The target is a SpoIIAA-like protein from Micromonosporaceae. Its binding site spans helices and loops, where exposed hydrophobic side chains lie among charged ones.

Target sequence: MITKIGQEGNVLGYEVAGKLTEQEYHDLYRELRAVIAEYGSVSVLGRLPDDSLPGMGLSAIDDRLRFAREHLTDIDRAAVVGGNRVAEWVTRASDTMTPIELRHFHAGAEQQAWDWLRRARPV

Starting design, a three-helix minibinder: HREPTKEEKEELRDFAREAMEEAEEGIEETFLEFQEKLDALGDGEPDEDDAKDAVREVLDLYYSAEDAIFDFGYALGFDEEQVFETLSQ

Co-folded model of the target and the binder:
Amino acid sequence: MITKIGQEGNVLGYEVAGKLTEQEYHDLYRELRAVIAEYGSVSVLGRLPDDSLPGMGLSAIDDRLRFAREHLTDIDRAAVVGGNRVAEWVTRASDTMTPIELRHFHAGAEQQAWDWLRRARPV
Amino acid sequence: HREPTKEEKEELRDFAREAMEEAEEGIEETFLEFQEKLDALGDGEPDEDDAKDAVREVLDLYYSAEDAIFDFGYALGFDEEQVFETLSQ
């Protein structure tokens, strides 16, 4: 399940609980594409339930592969808020291994995540 | 390259679904194994290389599935663009 929790310009926020359905992936990527089209890039906040592992769903394979091919460099920053220690350490390690800037924030620091994502807007 | 048949497109989509499902199961196992290492440390910090190894294994599982999907499409007579187009529909 994925629920939109907010938007500030090219910054989109979602709460993710468990696996996404095919329709949820389709809707997510459609929204990401729309923001990229309007603003030139997108940054994302993902809120995970406390003590949850990072979620993985494989529905909407077509959208996932096509999005990656078309928009690999259009994501500026991603913030992971909450989750368990796997989410924290996987996010930290991934930041050193991908072109996307990644940061983990504990659940009490969500506002700091929003602030950090807003500062990514290029001029 | 000739246009793939409707049946060939469906076969590619079915194979892709199965390959990605298998990759997802492997990724979940990788995260659960890393969680066990973290739990064993209590409040201690993991070795940085253990976290990187977990991420690297996840990426390997994902890219191996992608490679298998494209190789399967090539065996059916698709070219690269036809695979992408078929999976985008």

Every structure here is predicted, and every binding outcome is computed from those structures rather than measured. Each variant is built on the current lead, the best design so far, and compared with it. Mutations are always in the binder, and target residues are identified as such.

## Q89E

Q: Binder Q89, at the chain's end, makes no steady target contact. Is Q89E predicted to favour binding or disfavour it?

A: Neither, it seems. The glutamate finds no partner either, which probably explains why its charge matters little. The starting design remains the lead.

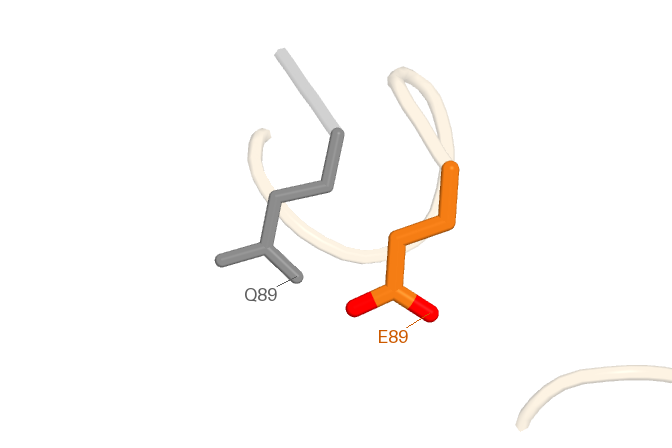
Q89E, with no target residue near enough to draw; close-ups show old side chains in gray, new ones in orange and target residues in blue. Only one of the repeated predictions is pictured each time, with dashes for its possible hydrogen bonds; the text goes by what most predictions agree on, which may be fewer bonds.

## E24A+A51V

Q: In helix 1, E24 forms a salt bridge with target K19 and lies against target G57 and L58. In helix 2, A51 touches target W89. Where does E24A+A51V stand against the current lead in predicted binding?

A: Far behind, with no reliable model of the complex. Alanine cannot form the salt bridge, and branched valine may crowd the tryptophan. Either could be responsible.

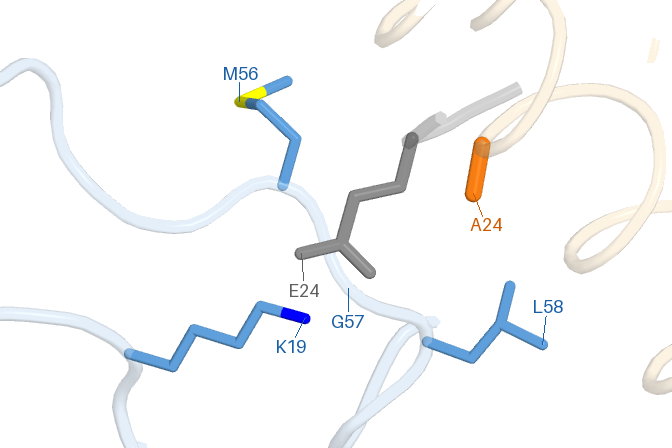
E24A with target K19, M56, G57 and L58.

## R17L+M20S

Q: In helix 1, R17 has no steady contact, while M20 rests on target L58 and I61. Would R17L+M20S strengthen the modelled grip?

A: No, predicted binding stays roughly where it was. L17 has no steady partner, and S20 touches only target L58. The methionine's longer reach appears dispensable.

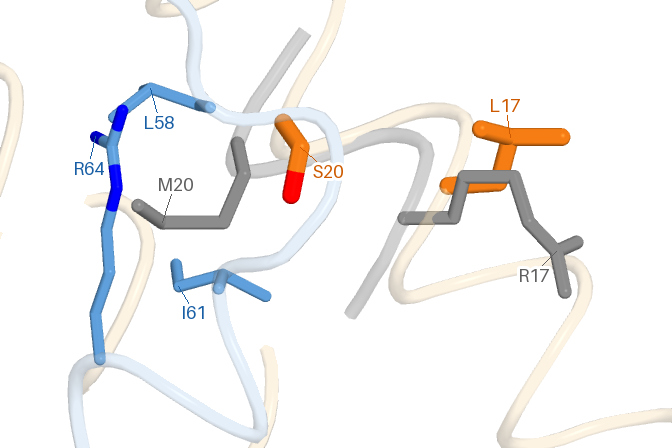
M20S and R17L with target L58, I61 and R64.

## Y62Q+F84L

Q: Y62 in helix 2 grazes target R64 and L65, and F84 in helix 3 leans on target R69. Does Y62Q+F84L tend to improve or spoil predicted binding?

A: It tends to improve it, and this variant becomes the lead. Q62 meets target L58 and R64, while L84 settles against target D62, L65 and R66. Binder E66 gains contact with target I61 and a salt bridge to target R64. Removing the aromatic rings may let these helices sit closer, though neither mutation can be credited alone.

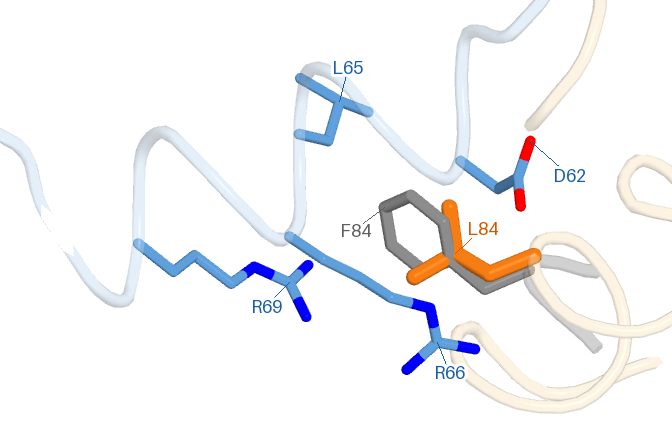
F84L with target D62, L65, R66 and R69, the old binder laid onto the new pose.

## F31M+E81W

Q: F31 in helix 1 covers target L53, P54, M56, V86 and V90. E81 in helix 3 forms a salt bridge with target R66. Does F31M+E81W favour binding or disfavour it?

A: The prediction disfavours it. M31 keeps only target V90, W81 finds no steady partner, and binder L84 loses target R66. Thinner hydrophobic packing, the missing charge pair or both could account for the drop.

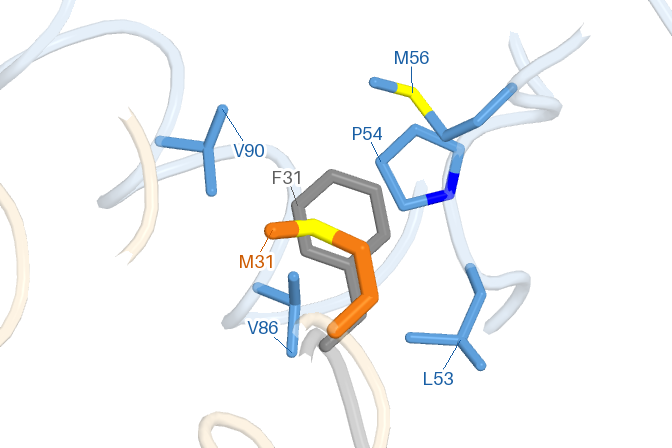
F31M with target L53, P54, M56, V86 and V90.

## E85D

Q: E85 in helix 3 just brushes target R66. Where does E85D stand relative to the current lead?

A: Level in predicted binding, so the lead is unchanged. D85 does form a salt bridge with target R66. Binder E81 already pairs with that arginine, so another acid may add little.

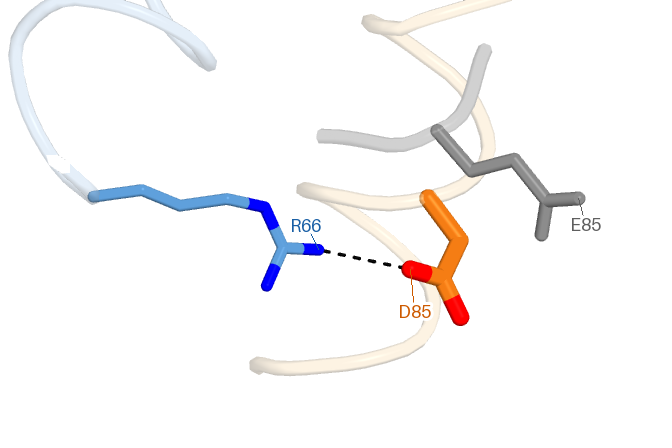
E85D with target R66.

## F70E+L87I

Q: F70 in helix 2 rests on target L65, and L87 in helix 3 lightly touches target E22, I61 and D62. Would F70E+L87I strengthen the grip?

A: No, the predicted grip is far weaker, and the binder has no dependable placement. A charged glutamate is a poor partner for leucine, which makes F70E a plausible cause. Isoleucine's different branching could also disturb helix 3.

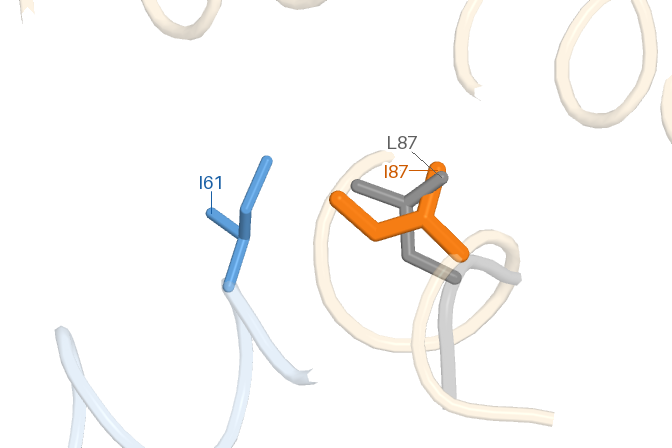
L87I with target I61, the variant laid onto the earlier design's pose.

## P46V+E80F

Q: P46, in the loop after helix 1, lies against target W89. E80 in helix 3 has no steady contact. Does P46V+E80F tend to improve or spoil binding?

A: It is predicted to spoil it badly, leaving no trustworthy pose. Proline restricts the backbone and may shape the loop around the tryptophan, although the new phenylalanine could contribute to the loss.

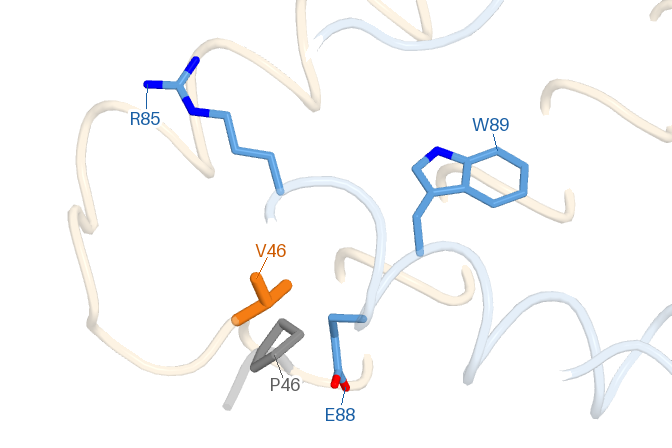
P46V with target R85, E88 and W89.

## F31L

Q: F31 spans target L53, P54, M56, V86 and V90. Is F31L expected to favour binding or disfavour it?

A: Neither, it seems, and the lead keeps F31. Leucine retains target L53 and V86, so an aromatic ring appears optional. The earlier F31M+E81W loss may reflect methionine's poorer fit or the mutation at 81.

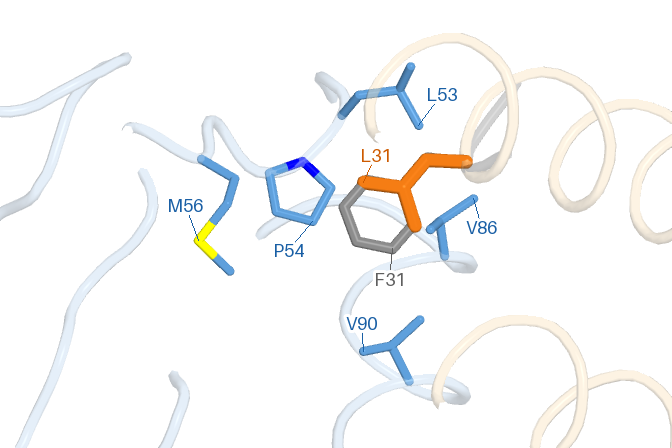
F31L with target L53, P54, M56, V86 and V90.

## A51M+F70I

Q: In helix 2, A51 touches target W89 and F70 touches target L65. Where does A51M+F70I stand against the current lead?

A: Far behind in predicted binding. M51 still meets target W89, but I70 scarcely reaches target L65. Binder Q35 gains contact with target L53. Both mutations are hydrophobic, so shape is the likelier problem: too much bulk at 51, too little reach at 70, or both.

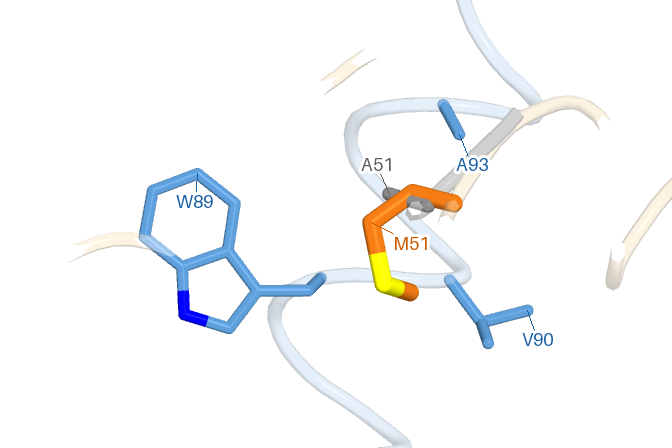
A51M with target W89, V90 and A93.

## E28D

Q: E28 in helix 1 has no steady target contact. Would E28D strengthen the grip?

A: Yes, it strengthens predicted binding and is carried forward. D28 forms a salt bridge with target K19. Nearby, binder F31 trades target M56 for G55, and binder Q35 reaches target L53. The charge is unchanged, so the shorter side chain probably positions its carboxylate better for the lysine.

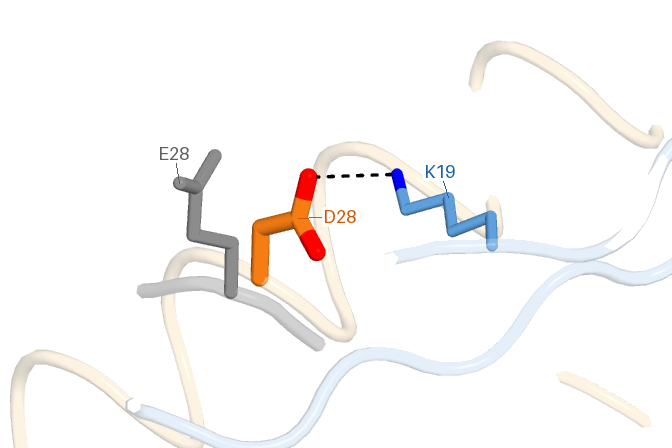
E28D with target K19.

## G44D+Q89N

Q: Loop residue G44 makes a backbone hydrogen bond to target R85, and terminal Q89 now grazes target E22. Does G44D+Q89N tend to improve or spoil predicted binding?

A: It seems to do neither, and the lead stands. D44 keeps the hydrogen bond, which needs no side chain, and N89 stays at the fringe of target E22.

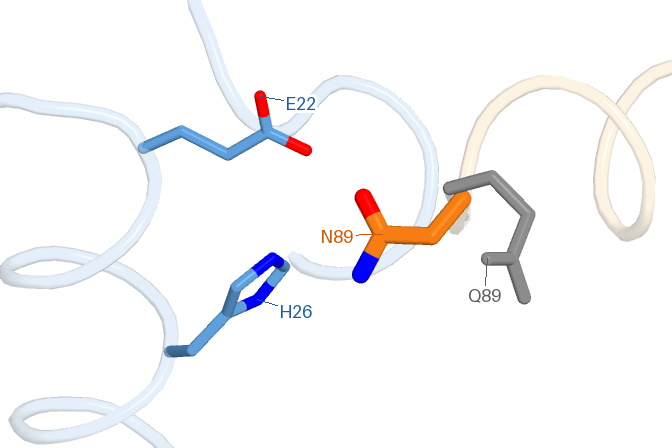
Q89N with target E22 and H26.

## K52R

Q: K52 in helix 2 lies along target T96 and M97. Does K52R favour binding or disfavour it?

A: Neither, by the prediction, so K52 stays. R52 only skims target A93, T96 and M97. None of these offers an opposite charge, which may be why exchanging one long basic residue for another matters little.

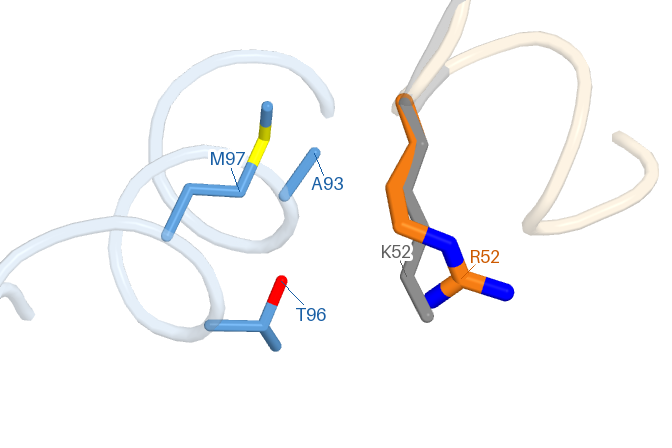
K52R with target A93, T96 and M97.

## M20L+E80K

Q: M20 touches target L58, and in the current lead E80 forms a salt bridge with target R69. Where does M20L+E80K stand in predicted binding?

A: Level with the lead, which is retained. L20 keeps target L58, while K80 has no steady contact. Tolerance of this charge reversal suggests that the bridge from position 80 contributes little.

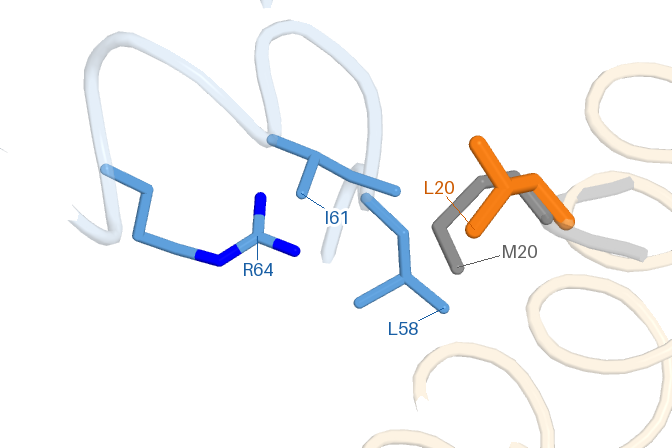
M20L with target L58, I61 and R64.

## H1S+E45D

Q: H1, at the chain's start, has no steady contact, and loop residue E45 rests on target W89. Would H1S+E45D strengthen the grip?

A: Yes, predicted binding strengthens, making this the new lead. S1 has no steady partner, D45 still touches target W89, and binder L38 loses its backbone hydrogen bond to target R85. These contacts do not explain the gain, and neither mutation is tested alone.

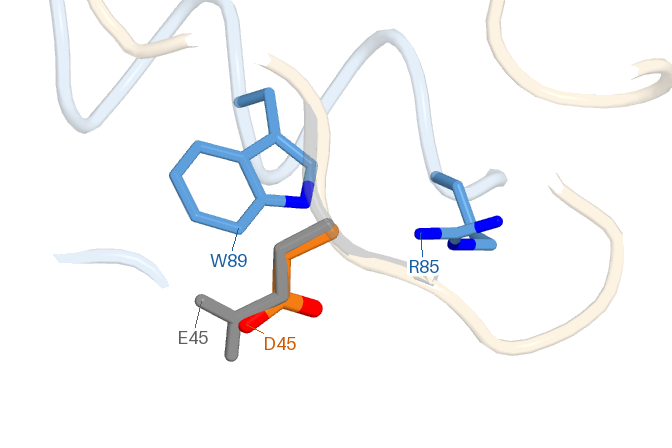
E45D with target R85 and W89.

## P46L+E66A

Q: P46 lies against target W89. E66 in helix 2 touches target I61 and forms a salt bridge with target R64. Does P46L+E66A tend to improve or spoil binding?

A: It spoils predicted binding by a wide margin. L46 still touches target W89, but binder D45 no longer does. A66 has no steady contact, and binder L87 and S88 lose target I61 and D62, respectively. A reshaped loop and a missing salt bridge may each loosen part of the interface.

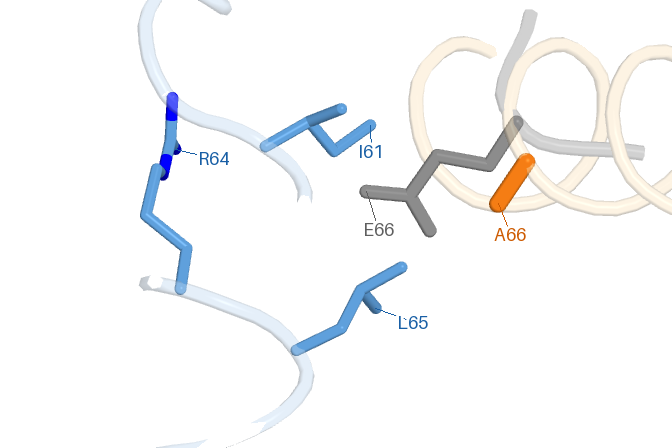
E66A with target I61, R64 and L65.

## D28G+A51I

Q: D28 forms a salt bridge with target K19, and A51 sits against target W89. Does D28G+A51I favour binding or disfavour it?

A: The prediction strongly disfavours it and yields no reliable complex. Glycine removes the charge pair and tends to destabilize helices, while isoleucine may crowd the tryptophan. Every enlargement of A51 has fared badly, though always alongside another mutation.

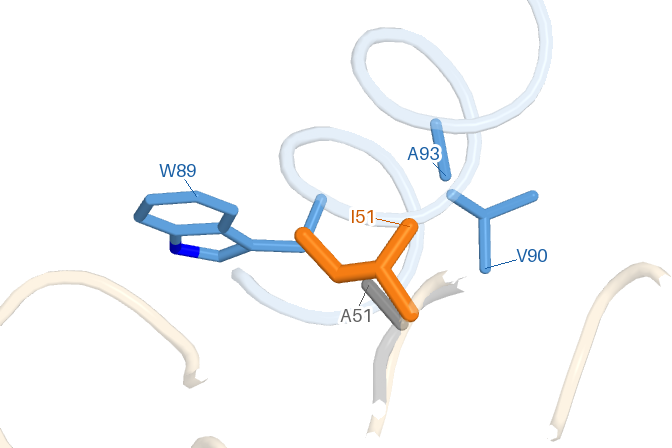
A51I with target W89, V90 and A93, the variant laid onto the earlier design's pose.

## A23K+Q35A

Q: In helix 1, A23 grazes target L58. Q35 touches target L53 and V86 and hydrogen-bonds to target N84. Where does A23K+Q35A stand against the current lead?

A: Far behind in predicted binding, with the pose left uncertain. Alanine cannot supply glutamine's hydrogen bond, and a long, charged lysine may fit poorly beside the leucine. Their effects cannot be separated.

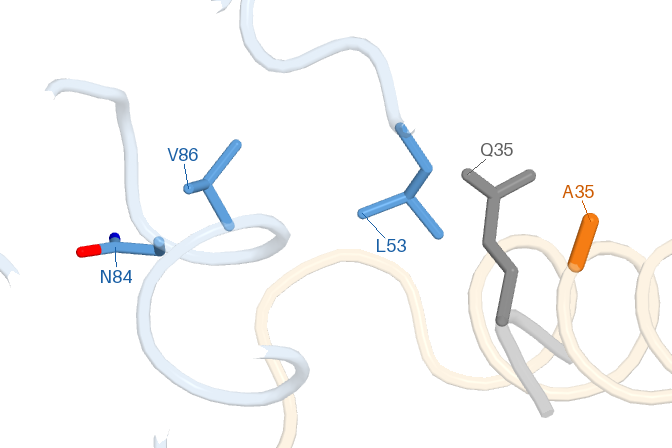
Q35A with target L53, N84 and V86.

## L38F+D43G

Q: L38 in helix 1 rests on target R85 and V86, and loop residue D43 brushes target R85. Would L38F+D43G strengthen the grip?

A: No, it weakens the predicted grip. F38 adds contact with target W89, and G43 makes a backbone hydrogen bond to target R85, but binder G42 loses its own bond to that arginine. The larger ring or the more flexible loop may unsettle the fit.

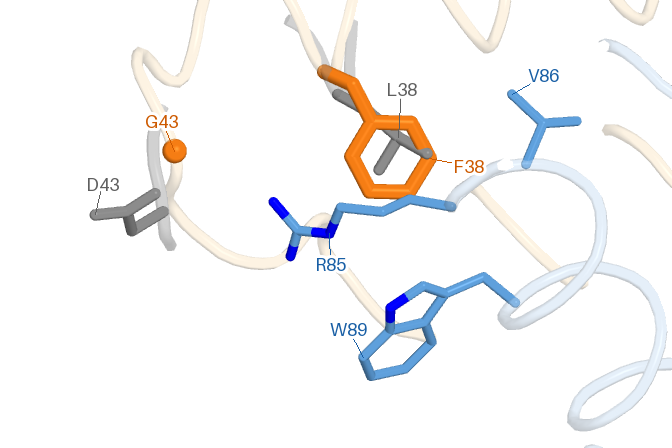
L38F and D43G with target R85, V86 and W89.

## What this target wants

The best design carries H1S+E28D+E45D+Y62Q+F84L. It has a confidently modelled interface and is predicted to bind far better than the starting design.

Final sequence: SREPTKEEKEELRDFAREAMEEAEEGIDETFLEFQEKLDALGDGDPDEDDAKDAVREVLDLQYSAEDAIFDFGYALGFDEEQVLETLSQ

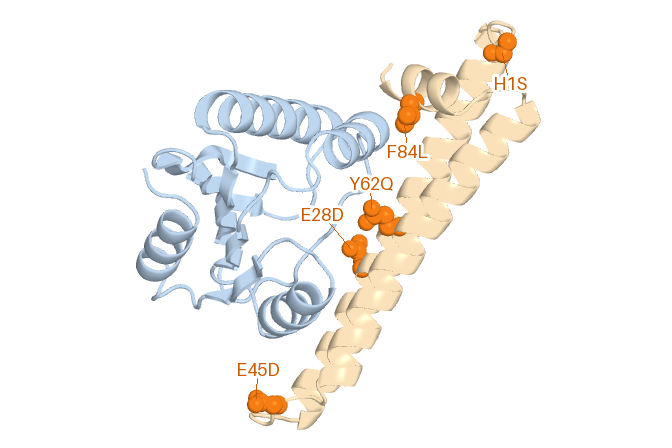
The final complex, with the target pale blue, the binder pale orange and side chains that differ from the start as orange spheres.

The predictions favour hydrophobic cover from binder F31, F34 and L38 across the target surface of L53, V86 and V90, with leucine also acceptable at 31. Beside this patch, binder Q35 offers a hydrogen bond to target N84. Around target W89, they favour a small A51 and a loop containing D45 and P46, with the backbone of binder G42 and G44 holding target R85.

Acidic side chains suit the target's basic residues when well placed. Binder D28 pairs with target K19, binder E66 with target R64, and binder E81 with target R66 and R69. Binder E24 also lies against target K19. Near target L65, the predictions favour keeping F70 and adopting Q62 and L84 together. Binder positions 17, 20, 44, 52, 85 and 89 tolerate the replacements tried, and 80 tolerates lysine.

The changes to avoid are enlarging binder A51, replacing P46 or F70, and stripping the polar side chains from 24, 28, 35, 66 or 81. These cautions all come from paired mutations, so each position's share is uncertain. The clearest single lesson is E28D, where the same charge on a shorter side chain improves predicted binding.